Designing a minibinder against a GNAT family acetyltransferase

The site on this GNAT family acetyltransferase from Actinomycetes posed a problem of mixed chemistry. Aromatic side chains lay among arginines, histidines and serines, so a binder had to cover greasy surface while still providing partners for the polar groups it shielded from water. Every structure described here, and every gain, loss or neutral effect, was a computational estimate rather than a measurement.

Target sequence: MRTFGEYELDDDRARLDLDVVWKFLSTEAYWGRWRTREQVEAAIDGSWRVVGAYRGSGQVGFARAFSDGVSSAYLADVFVVDSARGSGLGKEIVREMIDNGPGAQFRWMLHTADAHGLYRQFGFAEHTRGHYLEREGPNSANFVANAGR

Starting binder, 92 residues: SDDDEDSATVEFEMKRKDKKGELREVKLRVKFNKKYLFQDLMNLAEMLDEYFSPEELHQLMNEMYFILKAGKKSGKSLREIAEGIAAVVAAS

The binder approached mainly through two helices. The first ran from the target's strand residues Phe66 and Ala73 toward its His111 and Arg129, while the second reached from the target's Trp31 back to Phe66. In each round, a script made substitutions in the baseline, meaning the best design up to that point.

Round 1. Predicted affinity for the target after Phe38Ser, Asp49Glu and Glu50Asp: greatly reduced. In the binder's first helix, Phe38 had rested against the target's Phe66, Ser67, Asp68, Ser72 and Ala73, while Asp49 and Glu50 had hydrogen-bonded around the target's Arg129. The variant could not be placed reliably. Losing the aromatic ring and altering the reach of both acids were each plausible causes. The starting design remained the baseline.

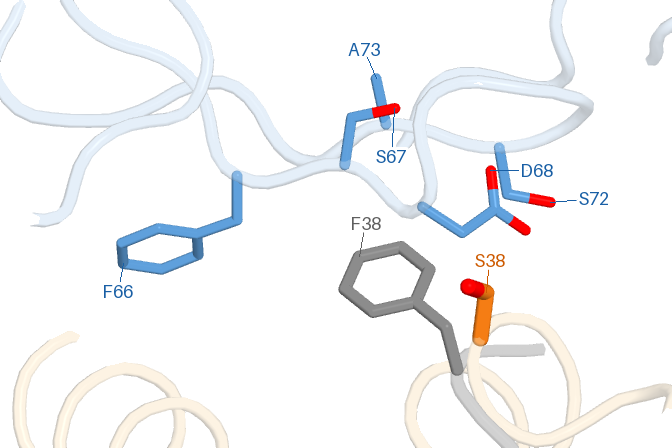
Phe38Ser, overlaid on the earlier pose near target Phe66, Ser72 and Ala73, with the old side chain gray, the new one orange and target residues blue. The close-ups each come from a single predicted structure, whose polar contacts are dashed; only those that persist from model to model count as bonds in the text.

Round 2. Following Gln39Glu, Pro54Ala and His58Asn, computed affinity increased relative to the baseline. In the first helix, Glu39 kept a hydrogen bond to target Ser71, but traded the bond to target Asp68 for a close approach of like charges. In the second, Ala54 and Asn58 retained their predecessors' partners, target Ala113 and His131 for the former and Trp31 for the latter. These contacts did not explain the gain. All three substitutions were carried forward.

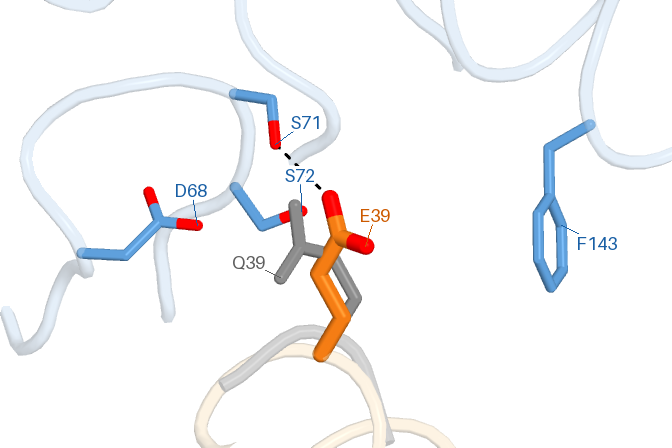
Gln39Glu beside target Asp68, Ser71, Ser72 and Phe143.

Round 3. With Met61Ile in place, predicted binding fell sharply. The second-helix methionine had touched target Tyr74 and His111, whereas isoleucine touched Tyr74 and Phe66. The binder moved, and despite some new contacts, its Ala45 lost a backbone hydrogen bond to target His111 and its Asp49 left target His111 and His131. Isoleucine branches close to the backbone, so it probably could not follow methionine's long, flexible path between the rings. Met61 stayed.

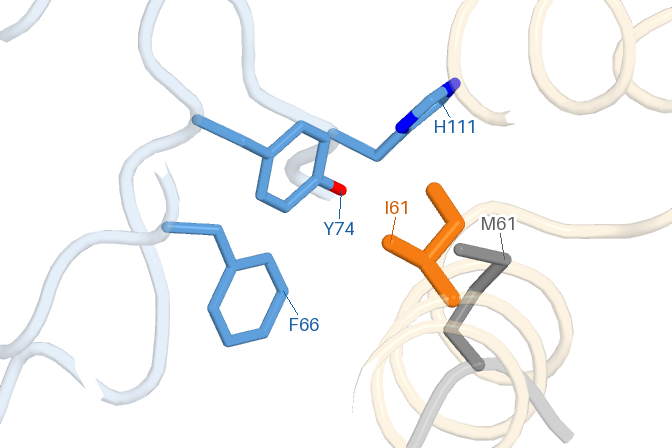
Met61Ile among target Phe66, Tyr74 and His111.

Round 4. Next came Glu46Phe, Gln59Asp and Asn62Tyr, and the predicted call was much weaker binding. The binder's Glu46 had hydrogen-bonded to target His127, Gln59 had leaned on target Trp34, and Asn62 had hydrogen-bonded to target Arg64. No dependable arrangement of the new complex emerged. Bulky rings at 46 and 62 might have crowded the interface, although the shorter, charged Asp59 could also have contributed. The baseline stood.

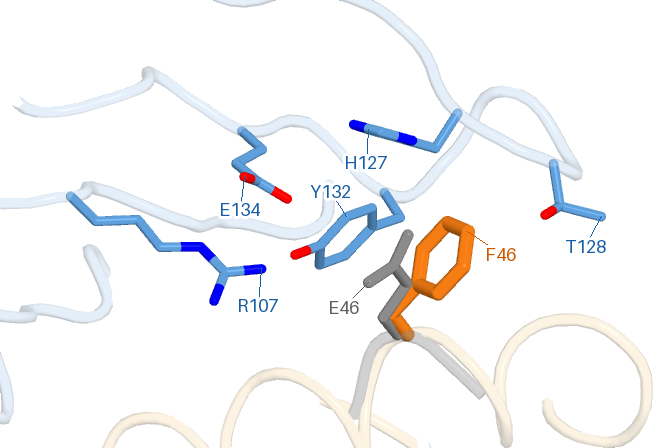
Glu46Phe near target Arg107, His127, Tyr132 and Glu134.

Round 5. With Phe66Met made in the binder, binding was expected to be better. This second-helix phenylalanine had found no lasting partner on the target, and methionine only grazed the target's helical Ala42 and Gly46. Such light contact hardly accounted for the improvement, although a flexible, nonpolar chain may have settled at this edge more easily than a rigid ring. Met66 joined the baseline.

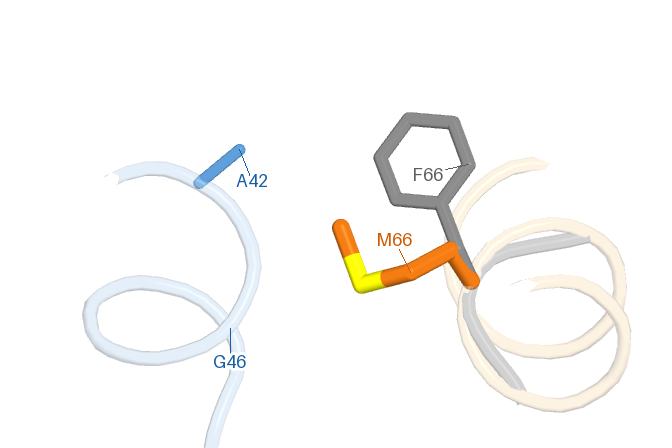
The binder's Phe66Met near target Ala42 and Gly46, with the old binder overlaid on the new pose.

Round 6. Predicted affinity after Glu39Leu, Asn43Ser and Glu46Met, all in the first helix: reduced. Hydrogen bonds from these positions to target Ser71, Arg107 and His127, respectively, disappeared as the binder repositioned. Instead, Leu39 met target Phe143, Ser43 brushed Ala145, and Met46 lay against the target's His127 and Tyr132. The added nonpolar contact apparently did not repay the polar losses, though no single substitution could be blamed. None was kept.

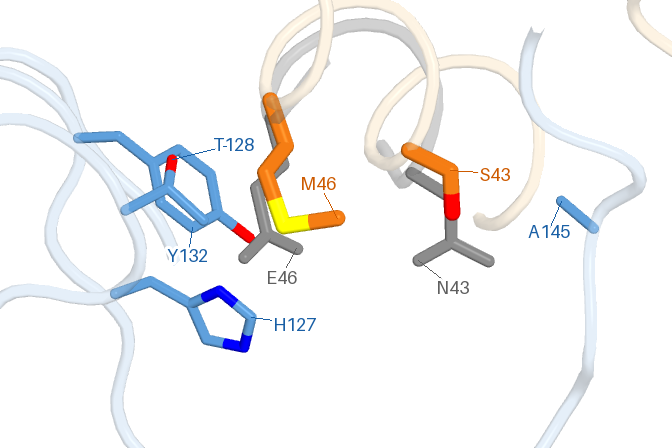
Glu46Met and Asn43Ser near target His127, Tyr132 and Ala145, with the old binder overlaid on the new pose.

Round 7. Following Tyr51Gln, Glu55Asp and Met66Asn, modelled affinity decreased against the baseline. Binder position 51 had no persistent target contact in either form, and Asp55 touched target Tyr30 and Trp31 as glutamate had. Polar Asn66 gave up methionine's light touch on target Ala42 and Gly46, and the binder's placement changed. That small loss might have mattered, but the contacts offered no clear explanation. The baseline was retained.

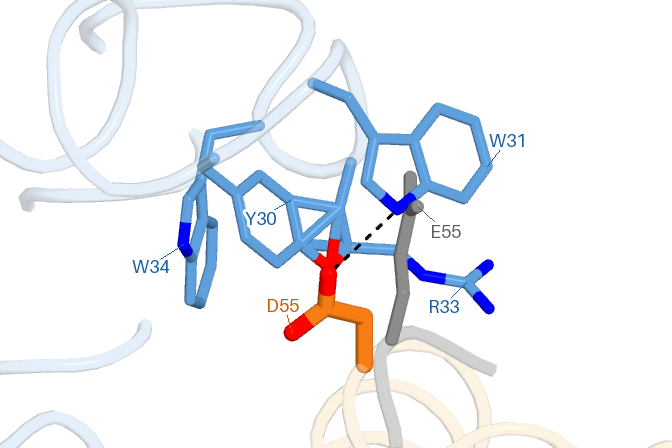
Glu55Asp beside target Tyr30, Trp31, Arg33 and Trp34.

Round 8. With Glu50Asp, Tyr51Trp and Leu57Tyr in place, predicted binding fell steeply. The shorter Asp50 no longer reached target Arg129, and Trp51 found no regular partner. Tyr57 still met target His111, but the binder shifted and its Ala45 and Asp49 lost their hold on that histidine. The larger ring may have displaced these neighbors, while the shortened acid, also present in round 1, was another suspect. All three were discarded.

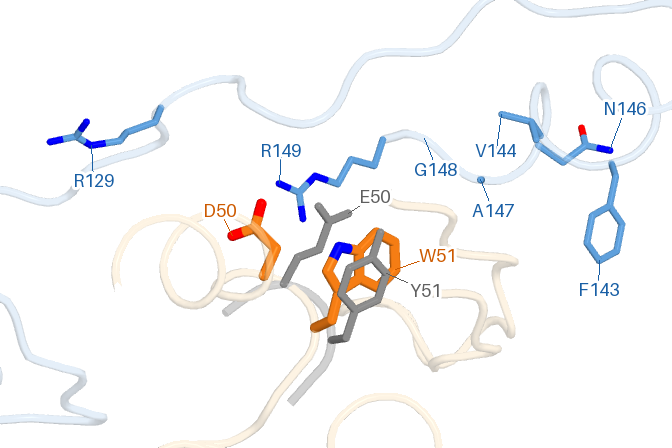
Glu50Asp and Tyr51Trp, with target Arg129, Phe143, Asn146 and Arg149.

Round 9. Glu46Gly, Glu55Asp and Asn62Ser were examined together, and the predicted call was stronger binding. Binder Gly46 gave up the hydrogen bond to target His127, and Asp55 only skimmed target Ala29 and Trp31. Ser62 preserved the bond to target Arg64 and added contact with target Phe66. As the binder resettled, its Met42 exchanged target Tyr74 for Ser72, Ala73 and Arg107. Smaller side chains may have allowed a better fit, but the credit belonged to the set, especially since Asp55 had also appeared in round 7. This became the baseline.

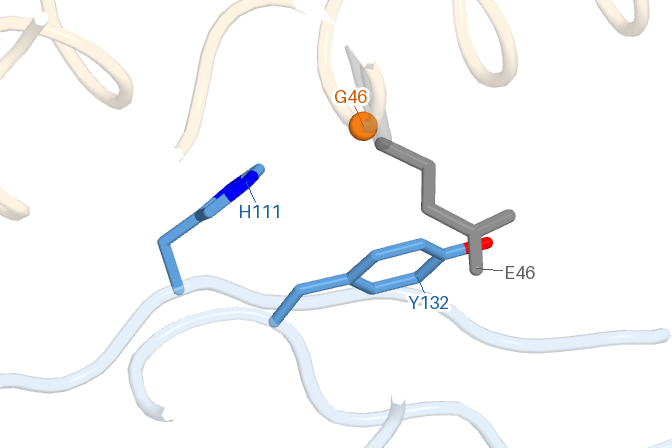
Glu46Gly near target His111 and Tyr132, with the old binder overlaid on the new pose.

Round 10. Once Glu39Asp, Ala54Leu and Glu63Lys were made, binding was likely to be far poorer. Asp39 kept the hydrogen bond that glutamate had by then formed with target Ser72, and gained a salt bridge to target Arg107. Leu54 added target Tyr30 to alanine's contacts, while position 63 stayed off the interface. However, binder Asn58 lost its bond to the backbone of target His111, and binder Ser62 left target Phe66. Leucine's bulk may have nudged the second helix away. Nothing was adopted.

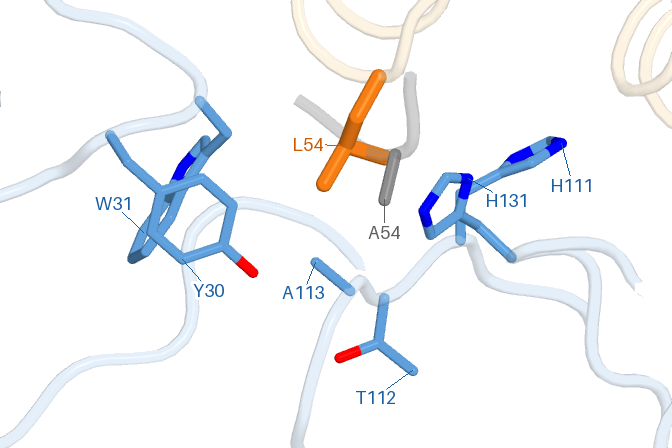
Ala54Leu among target Tyr30, His111, Thr112, Ala113 and His131.

Round 11. Predicted affinity after Tyr36His, Ser62Leu and Glu63Ile: much reduced. In a binder loop, His36 lost tyrosine's hydrogen bond and contact with target Asn146. Leu62 touched target Ala43 and Phe66 but, lacking a hydroxyl, could not bond to target Arg64, and Ile63 engaged nothing consistently. Binder Asp49 also lost its bond to target His131. These polar losses offered a plausible explanation, and the baseline was unchanged.

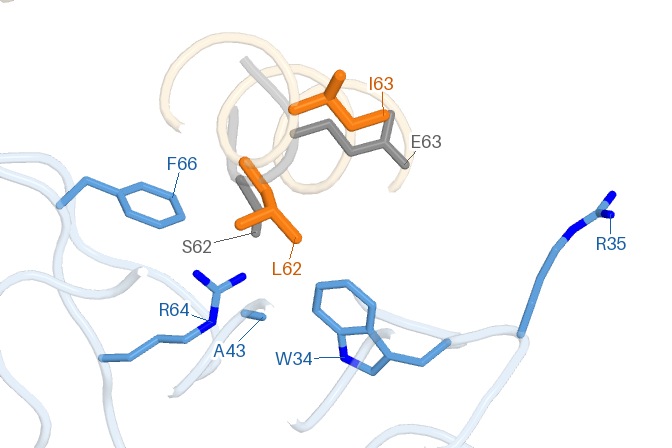
Ser62Leu and Glu63Ile near target Trp34, Ala43, Arg64 and Phe66.

Round 12. Following Asp49Asn, Phe52Val and Ala54Gly, computed affinity dropped far below the baseline's. Neutral Asn49 hydrogen-bonded to target His111 instead of His131, and Val52, in the loop between the helices, lost a faint contact with that same His131. Gly54 lacked the methyl that had nestled among target His111, Thr112, Ala113 and His131. The bonds from binder Ala45 and Asn58 to target His111 vanished too, suggesting that the whole patch had loosened. The set was dropped.

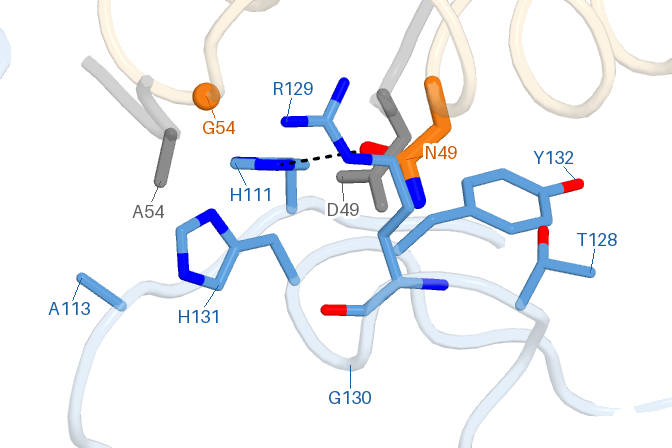
Asp49Asn and Ala54Gly around target His111, Ala113, Arg129 and His131.

Round 13. With Leu57Ala in place, predicted binding stayed roughly level. Alanine in the second helix still touched target His111. The binder adjusted its position, its Phe38 and Met42 leaving target Ala73 while its Asn58 gained a hydrogen bond to target Tyr74. Leucine's extra carbons therefore seemed dispensable, though removing them brought no clear benefit. The baseline kept Leu57.

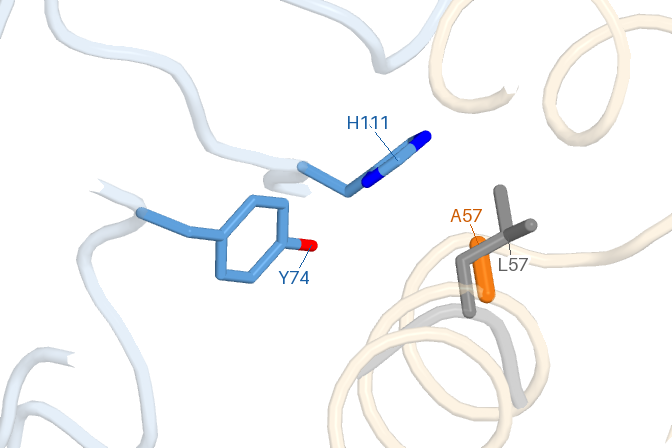
Leu57Ala beside target Tyr74 and His111.

Round 14. For Lys19Phe, Asn43Ser and Tyr65Arg, the predicted call was a large loss of binding. The binder's loop residue Lys19 had hydrogen-bonded to target His131, and Asn43 to target Arg107. Its Tyr65 had both lain against target Phe66 and bonded to the backbone of target Ser67. The variant's position was too uncertain to interpret, but disturbing several separate attachment points at once was a likely cause. The baseline held.

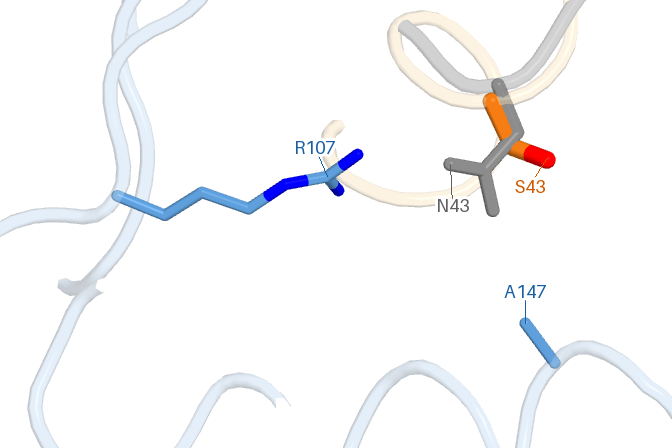
Asn43Ser near target Arg107 and Ala147, with the variant overlaid on the earlier pose.

Round 15. When Ala45Pro, Met47Ile and Asp49Asn were introduced, binding was expected to be much poorer. Pro45 touched target Tyr74 and His111, but alanine's backbone hydrogen bond to His111 was gone. Proline lacks an amide hydrogen and tends to distort helices, so it may have bent the first helix. Asn49 retained only a glancing contact with target His111, position 47 remained unengaged, and binder Phe38 left target Phe66 and Ala73. None went forward.

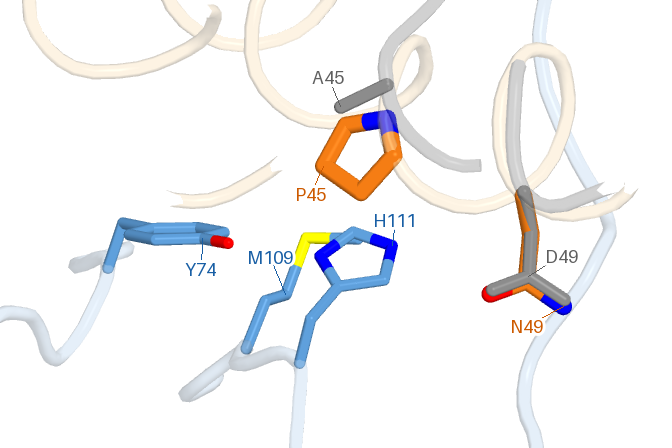
Asp49Asn and Ala45Pro near target Tyr74, Met109 and His111, with the old binder overlaid on the new pose.

Round 16. Predicted affinity after Phe38Trp, Asp49Glu and Ala54Val: strongly reduced. Trp38 kept phenylalanine's partners and added a hydrogen bond to target Ser72. Yet Glu49 lost target Arg129, His131 and Tyr132, Val54 also left His131, and the binder shifted. Each replacement was larger than the original, so the combination may have been too bulky to seat both ends of the first helix. The baseline stayed.

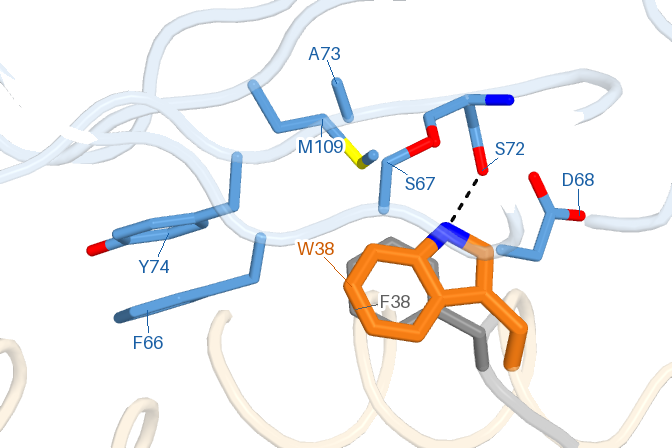
Phe38Trp against target Phe66, Ser67, Asp68, Ser72 and Ala73.

Round 17. Following Tyr36Trp, Asp49Ala and Met66Ile, predicted affinity decreased relative to the baseline. Trp36 lost the link to target Asn146, as histidine had earlier. Ala49 stayed against target Arg129, His131 and Tyr132, but lost the hydrogen bond to His131 and the contact with His111. Binder Ile66 touched target Ala43 instead of Gly46. The missing polar bonds may have outweighed a new backbone bond between binder Phe52 and target His131. These substitutions were not kept.

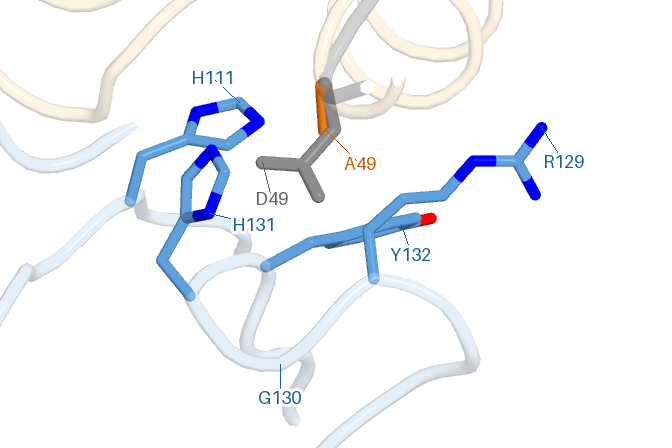
Asp49Ala among target His111, Arg129, His131 and Tyr132.

The best design was therefore the one from round 9, carrying Gln39Glu, Glu46Gly, Pro54Ala, Glu55Asp, His58Asn, Asn62Ser and Phe66Met. Its interface was modelled with confidence, and it was predicted to bind far better than the start.

Final sequence: SDDDEDSATVEFEMKRKDKKGELREVKLRVKFNKKYLFEDLMNLAGMLDEYFSADELNQLMSEMYMILKAGKKSGKSLREIAEGIAAVVAAS

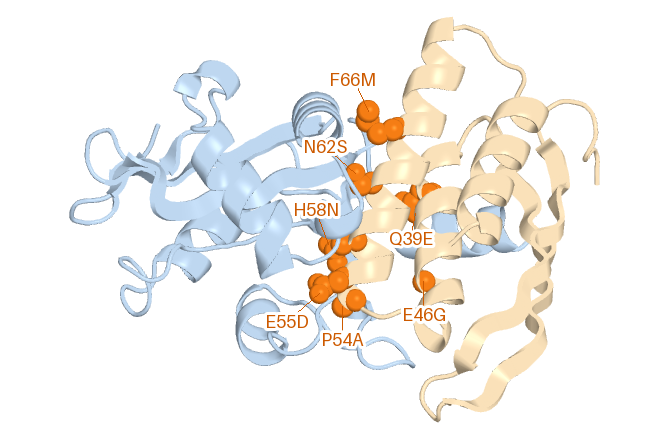
The final complex, with the target pale blue, the binder pale orange and the side chains that differ from the start as orange spheres.

The predictions favored nonpolar coverage of the target's strands around Phe66, Ala73 and Tyr74, supplied by the binder's Phe38, Met42, Met61 and Tyr65. Single substitutions supported flexible methionine over isoleucine at binder position 61 and over phenylalanine at 66, and showed that 57 tolerated alanine.

The remaining preferences were inferred from grouped changes. Around target His111, Arg129 and His131, the predictions favored binder Ala45 with its backbone hydrogen bond, a short acid at 49, a longer acid at 50 for a salt bridge to the arginine, and alanine's methyl at 54. They also favored hydrogen-bonding side chains at binder Tyr36, Glu39, Asn43, Asn58 and Ser62, facing the target's Asn146, Ser72, Arg107, His111 backbone and Arg64, respectively. Small residues at binder positions 46 and 62 accompanied improvement. On this evidence, the changes to avoid were added bulk at binder positions 46, 54, 57 and 62, proline at 45, and replacement of Asp49, since every variant that altered it was predicted to bind less well.